# Recognition along a strand of a DUF3224 protein

A tryptophan, the only one in the chain, marks the binding site on this DUF3224 domain-containing protein from Pseudoalteromonas. It lies in a β-strand, against which an 87-residue minibinder was modelled. Every structure was a prediction, and every verdict on binding was computed from those structures rather than measured.

Target sequence: MAITGTFQISNWQESVTTSMENNCKISNAVVDQSYSGDIIGTSQIHYQLYYNSEGNARFTGYEVLTLTEDQSKKIILQHAGKFEGGSASAQLDVIDCNFDDNLIGKTGNFISKEGGKADYRIG

Starting binder: MKFVNVKAIVDGVEHLAFLNLENAMILLVRSKFEANGKTYLLVIERLDDEGTYYSVRLFELDGEEAYLLKEIEGEADENVDVTIEVN

Binder strand 3 paired with the target backbone at Trp12 and Glu14, and strand 2 did so at Val16. Strand 1 lay by the target's Asn23 and Lys25. Each step mutated the binder and was compared with the working design, the best one up to that point.

## The paired strands and their neighbours

Step 1 was Leu16Glu/Arg30Leu. Binder Leu16 had paired with and packed against target Val16, while Arg30 had paired with target Trp12 and Glu14 and hydrogen-bonded to Asn11. Should both be adopted, the prediction ran, the target would be held far more weakly. No reliable bound arrangement emerged. A charge beside valine or the loss of arginine's polar tip could have been responsible.

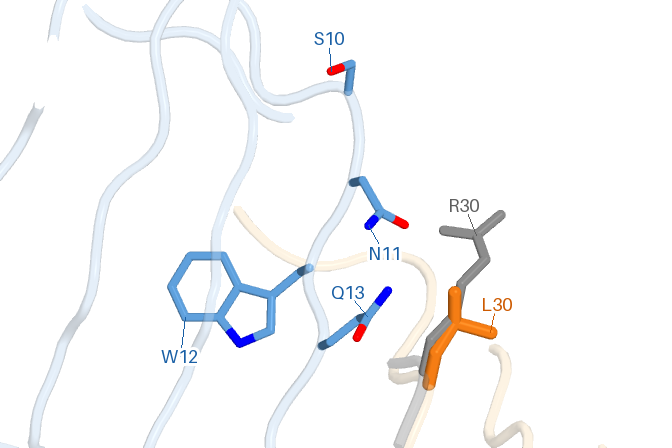
Arg30Leu near target Asn11, Trp12 and Gln13, with the old side chain gray, the new one orange and target residues blue. The close-ups each come from a single predicted structure, whose polar contacts are dashed; the description keeps to bonds found in a majority of the models.

Step 2 was Phe3Ser/Val29Glu. Binder Phe3 had rested on target Asn23, Lys25 and Gly55, and Val29 on target Glu14. Carrying this pair, the modelled complex appeared far less stable than that of the working design. Again the binder found no convincing placement. Serine offered less surface, and the new glutamate may have repelled Glu14, but the effects could not be separated.

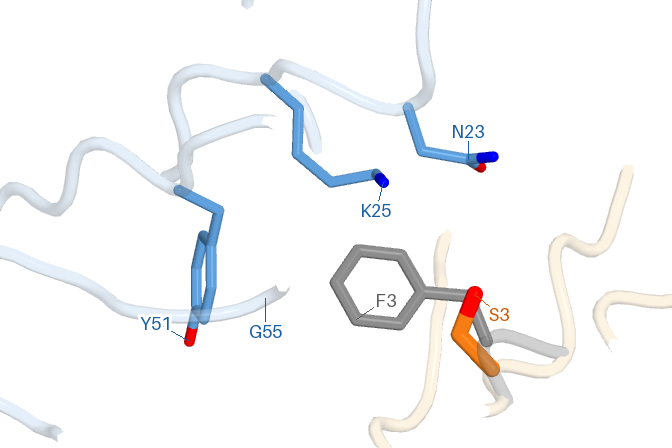
Phe3Ser, laid onto the earlier design's pose, near target Asn23, Lys25, Tyr51 and Gly55.

Step 3, Ala24Asp, altered a binder loop residue that had only grazed target Gly86 and Gly115. It seemed to enhance predicted affinity and was kept. Aspartate lightly brushed target Gly115 and Gly116, and binder Met1 gained contact with target Asn23. Such marginal changes offered no clear explanation.

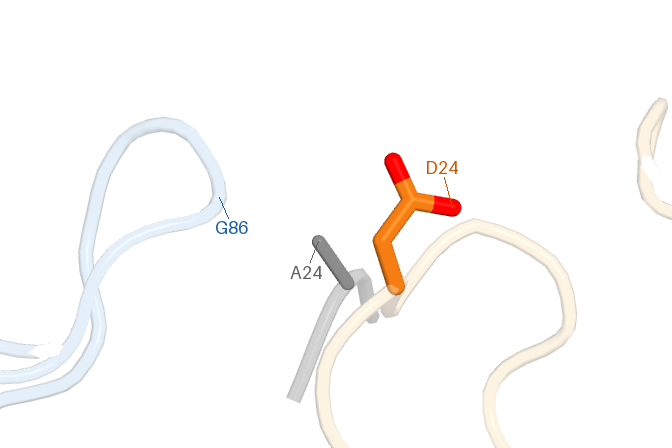
Ala24Asp near target Gly86.

Step 4, Arg30Tyr, replaced only the strand 3 arginine that had paired with the target strand and bonded to its Asn11. The computed call was far worse, with no dependable docking. Losing the Asn11 bond might have mattered in this background, but there was no trustworthy structure to show it.

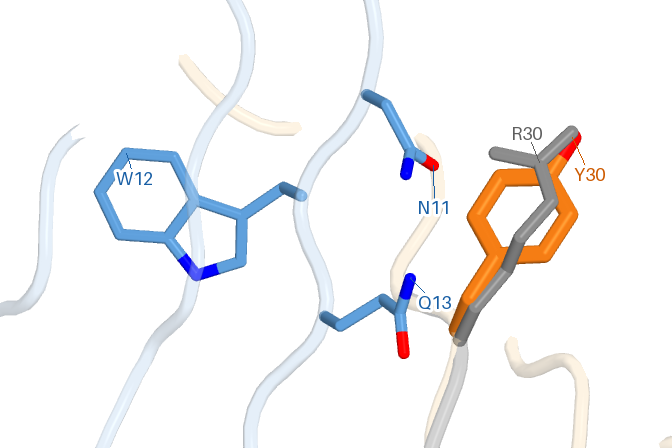
Arg30Tyr beside target Asn11, Trp12 and Gln13.

## Strand 4 and the interface around Lys25 and Asn11

Step 5, Leu41Glu, changed a strand 4 residue with no consistent target contact. With it, the target was expected to be held more tightly, and it joined Asp24 in the working design. The glutamate made no lasting contact either, so any benefit was presumably indirect.

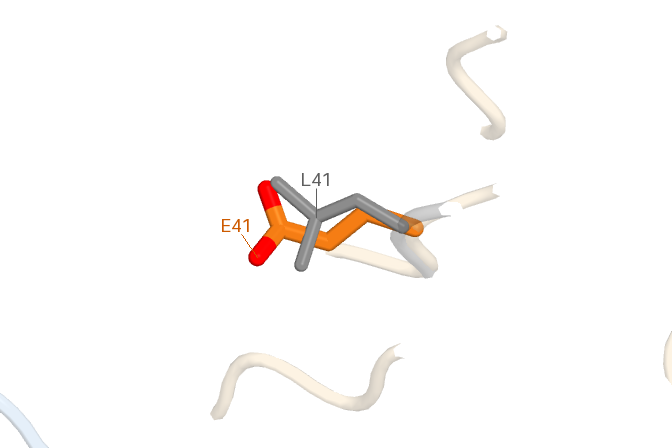
Leu41Glu, with no target residue close enough to be drawn.

Step 6 was Phe3Asp/Arg30Tyr. Binder Phe3 had been lying against target Lys25 and Gly55, and Arg30 still bonded to target Asn11. Carrying both, the predicted complex appeared far more stable, and this became the working design.

Asp3 formed a salt bridge with target Lys25 and a hydrogen bond with target Asn23, and binder Asn5 now reached Lys25 too. Tyr30 retained the backbone pairing and packed on target Asn11 and Gln13. Some packing against target Glu14 and Phe83 was lost. Since tyrosine alone had fared badly, the likelier source of the gain was the carboxylate, which answered the lysine's charge as a phenyl ring could not.

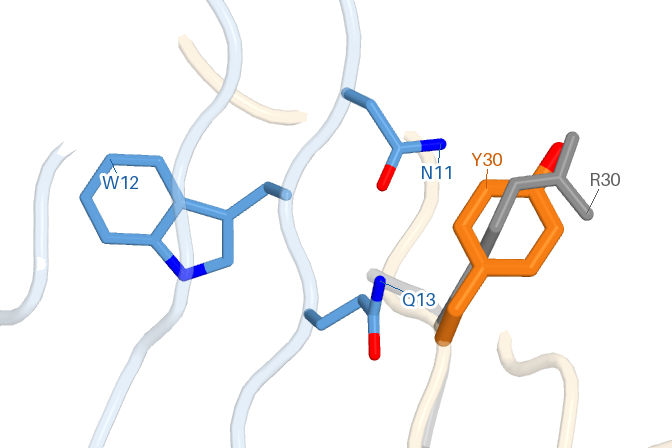
Arg30Tyr, from the double mutant, beside target Asn11, Trp12 and Gln13.

Step 7 was Met1Ile/Phe18Met. Binder Met1 had touched target Asn23, Glu54 and Gly55, and Phe18 had sat among target Val16, Lys25 and Tyr51. The pair seemed to diminish predicted affinity. Ile1 lost Asn23, whereas Met18 kept the ring's partners. Shorter reach at position 1 or the loss of a flat, rigid surface at 18 may have been the cost.

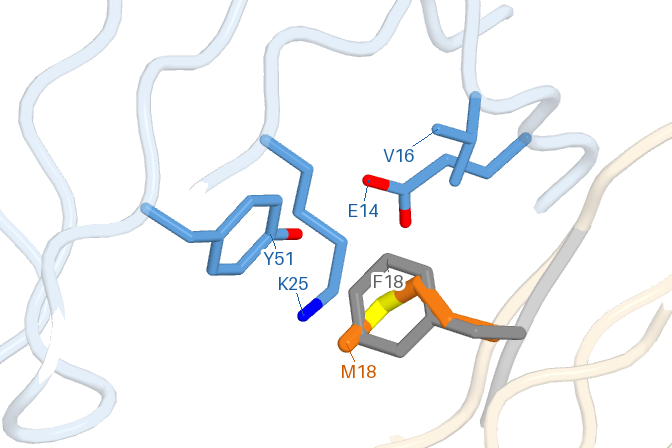
Phe18Met among target Glu14, Val16, Lys25 and Tyr51.

Step 8, Tyr30Arg, removed the ring that lay on target Asn11 and Gln13. The computed call was no real difference, and tyrosine stayed. Arginine recovered its hydrogen bond to Asn11 and preserved the backbone pairing. This reversion assigned the gain of step 6 to Phe3Asp. It also showed that either residue could serve at position 30 in this background, leaving the result of step 4 unexplained.

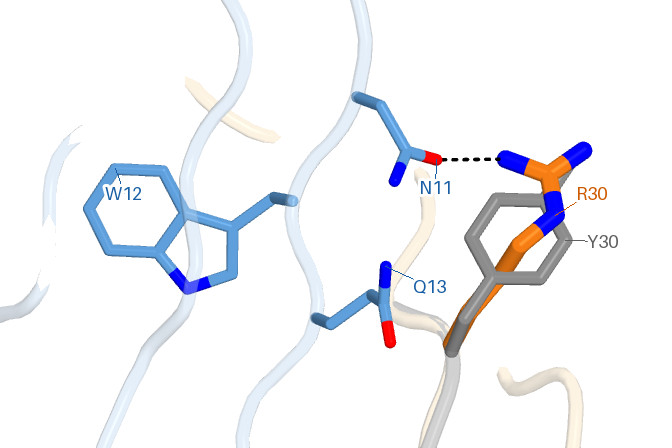
Tyr30Arg beside target Asn11, Trp12 and Gln13.

## The surface around target Asn23, Lys25 and Tyr51

Step 9, Met1Phe/Phe18Leu, again changed the binder methionine on target Asn23, Glu54 and Gly55 and the ring on target Val16, Lys25 and Tyr51. Should these be adopted, the target was predicted to be held far more weakly. Phe1 missed Asn23, Leu18 no longer reached Val16, and contacts shifted around target Phe83. Poorer coverage of the surface was a plausible cause, though neither mutation could be singled out.

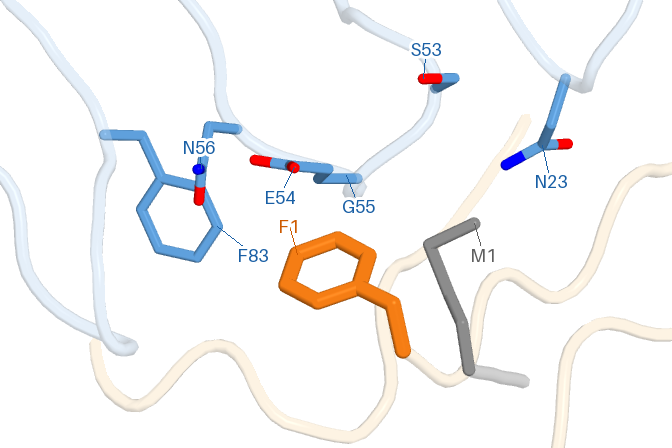
Met1Phe near target Asn23, Ser53, Glu54, Gly55 and Phe83.

Step 10, Asn5His, replaced a strand 1 amide that had hydrogen-bonded to target Asn23 and Lys25. Carrying it, the modelled complex appeared far less stable. Histidine kept the bond to Asn23 but lost Lys25, and new packing elsewhere did not compensate. The compact amide probably positioned an acceptor for the lysine in a way the larger ring could not.

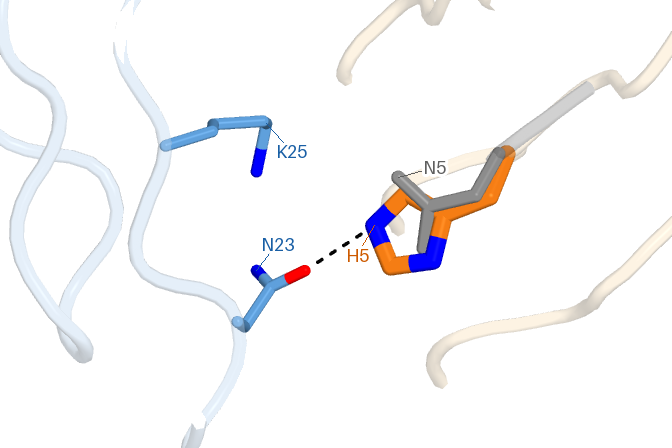
Asn5His beside target Asn23 and Lys25.

Step 11 was Met1Ile/Phe18Tyr, at the binder residues covering target Asn23, Glu54 and Gly55 and target Val16, Lys25 and Tyr51, respectively. It seemed to diminish predicted affinity. Tyr18 kept the packing and added a hydrogen bond to Tyr51, but Ile1 touched only Glu54. Ile1 was shared with step 7, which cast suspicion on it, although it was never tried alone.

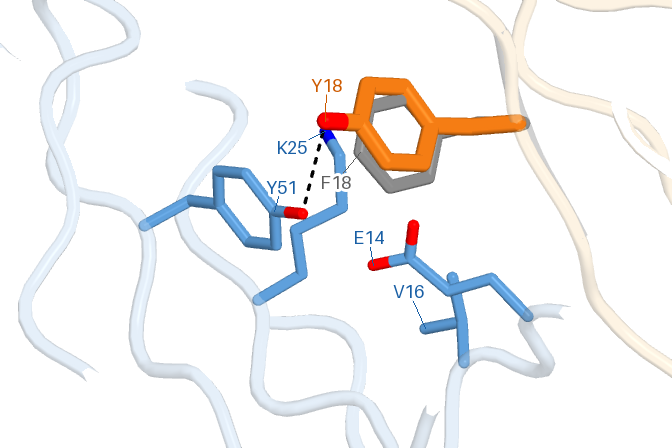
Phe18Tyr among target Glu14, Val16, Lys25 and Tyr51.

## Strand 2 and the flanking contacts

Step 12, Leu16Val, shortened the binder residue that paired with and packed on target Val16. The computed call was essentially no difference, so leucine remained. Valine preserved both interactions, suggesting that a modest hydrophobic side chain, well suited to a strand, was enough.

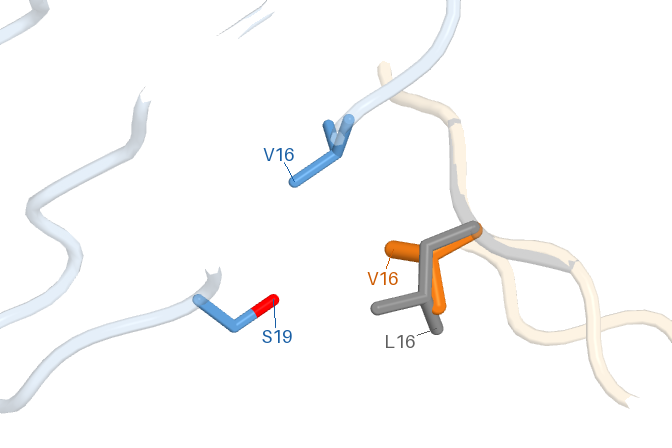
Leu16Val near target Val16 and Ser19.

Step 13 was Asp3Ser/Leu16Ile. Binder Asp3 had engaged target Asn23 and Lys25, and Leu16 target Val16. With both mutations, the target was expected to be held more weakly. Ile16 kept leucine's contacts. Ser3 still bonded to Asn23, but the salt bridge vanished, binder Asn5 lost Lys25, and Met1 shifted. Given the tolerance of valine at 16, the missing charge was the more probable cause.

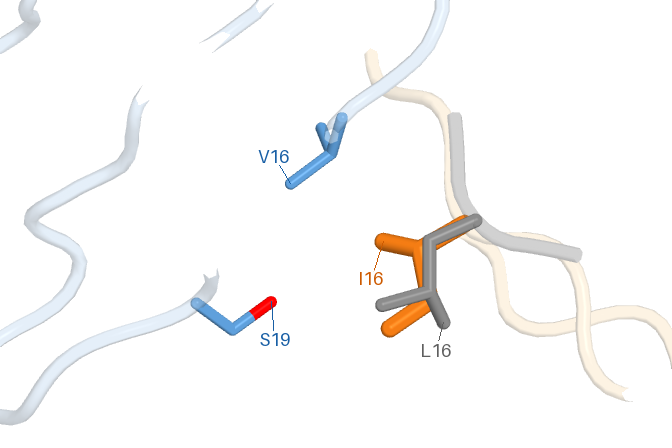
Leu16Ile near target Val16 and Ser19.

Step 14, Met25Glu/Asn79Ile, changed loop residues of the binder. Met25 had rested on target Phe83, and Asn79 had only skimmed target Asn23. Carrying the pair, the predicted complex appeared far less stable. Glu25 left Phe83 and hydrogen-bonded to target Ser112 and the backbones of Ala88 and Gly116, while Ile79 made no regular contact. The new bonds may not have repaid the cost of stripping water from a carboxylate, though Ile79 could also have contributed.

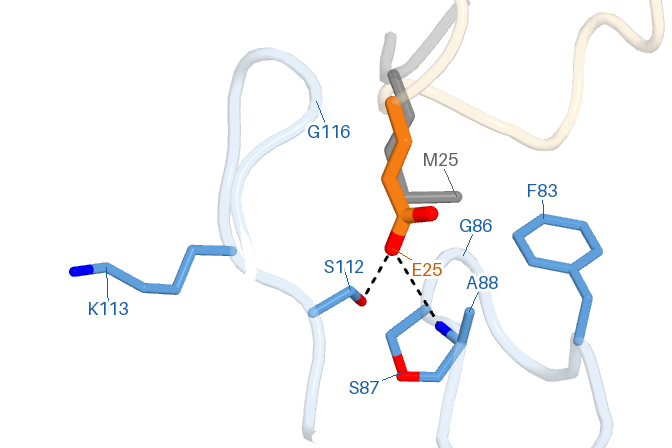
Met25Glu near target Phe83, Ala88, Ser112 and Gly116.

Step 15, Ala17Gly, removed a strand 2 methyl group from a residue in faint contact with target Glu14 and Val16. It seemed to diminish predicted affinity. Glycine still grazed Val16, and other binder residues even gained packing. The contacts did not explain the decline, but glycine's flexibility may have loosened the strand beside its pairing site.

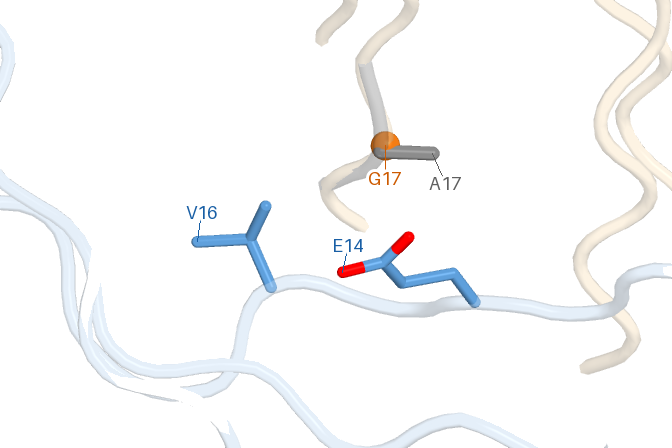
Ala17Gly near target Glu14 and Val16.

## The loop beside target Phe83 and Trp12

Step 16, Met25Leu, exchanged the binder side chain on target Phe83. The computed call was little or no difference, and methionine was retained. Leucine held on to Phe83 and also touched target Ser87 and Ser112. Nonpolar contact with the ring apparently sufficed, with no evident reward for the extra packing.

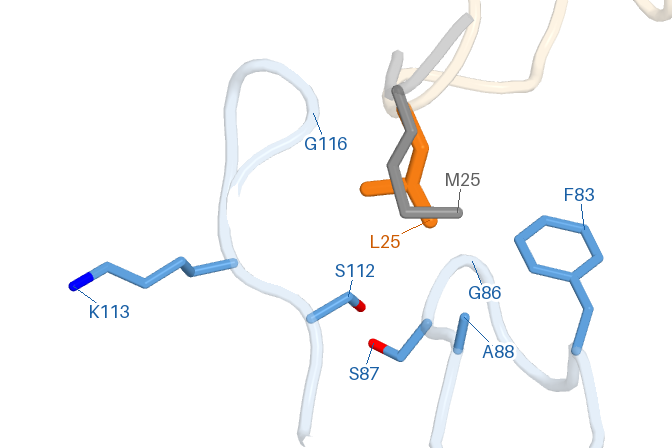
Met25Leu near target Phe83, Ser87 and Ser112.

Step 17, Ile26Asp, replaced the binder residue packed against target Trp12. Should it be adopted, the models indicated, the target would be held far more weakly. Aspartate made only glancing contact with the tryptophan, and small gains nearby did not offset this. A short, charged side chain was probably a poor cover for the broad indole ring.

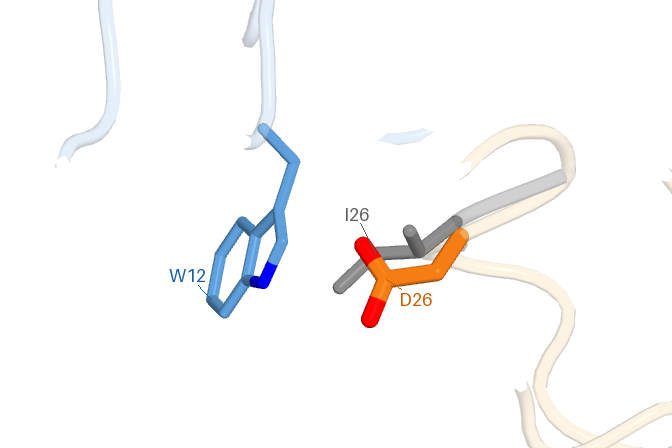
Ile26Asp beside target Trp12.

## What the target asks of a binder

The best design was the one reached in step 6, carrying Phe3Asp/Ala24Asp/Arg30Tyr/Leu41Glu. It ranked far above the start, and its interface was predicted with confidence.

Final binder: MKDVNVKAIVDGVEHLAFLNLENDMILLVYSKFEANGKTYELVIERLDDEGTYYSVRLFELDGEEAYLLKEIEGEADENVDVTIEVN

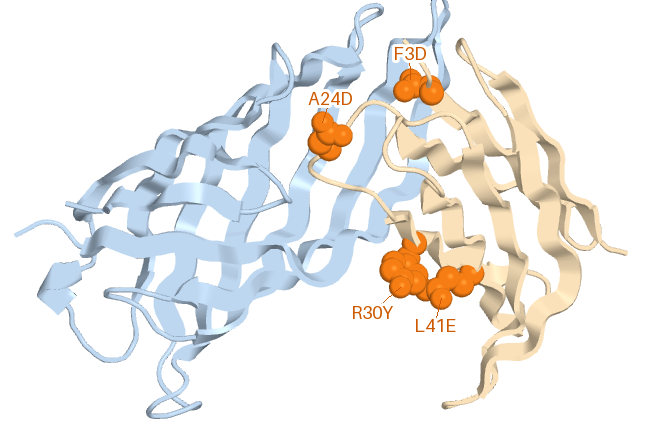
The final complex, with the target pale blue, the binder pale orange and the side chains that differ from the start as orange spheres.

The predictions favored a binder that matched polar groups to the target's Lys25 and Asn23, with aspartate at binder position 3 and asparagine at 5. They also favored hydrophobic cover for the target's aromatic residues: isoleucine at 26 for Trp12, and methionine or leucine at 25 for Phe83. Met1 and Phe18 did best left together, although their separate contributions remained unresolved.

Backbone pairing ran through binder position 16, where leucine or valine served, and position 30, where tyrosine or arginine served in the final background. Binder His15 and Ser31, never varied, hydrogen-bonded to target Ser15. Acidic residues at 24 and 41 were favored for reasons the contacts did not reveal.

The models argued against histidine at 5, glycine at 17 and aspartate at 26. Less directly, they disfavored giving up the charge at 3 or introducing one at 25. Additional hydrogen bonds were no guarantee of tighter predicted binding when established contacts were lost along the way.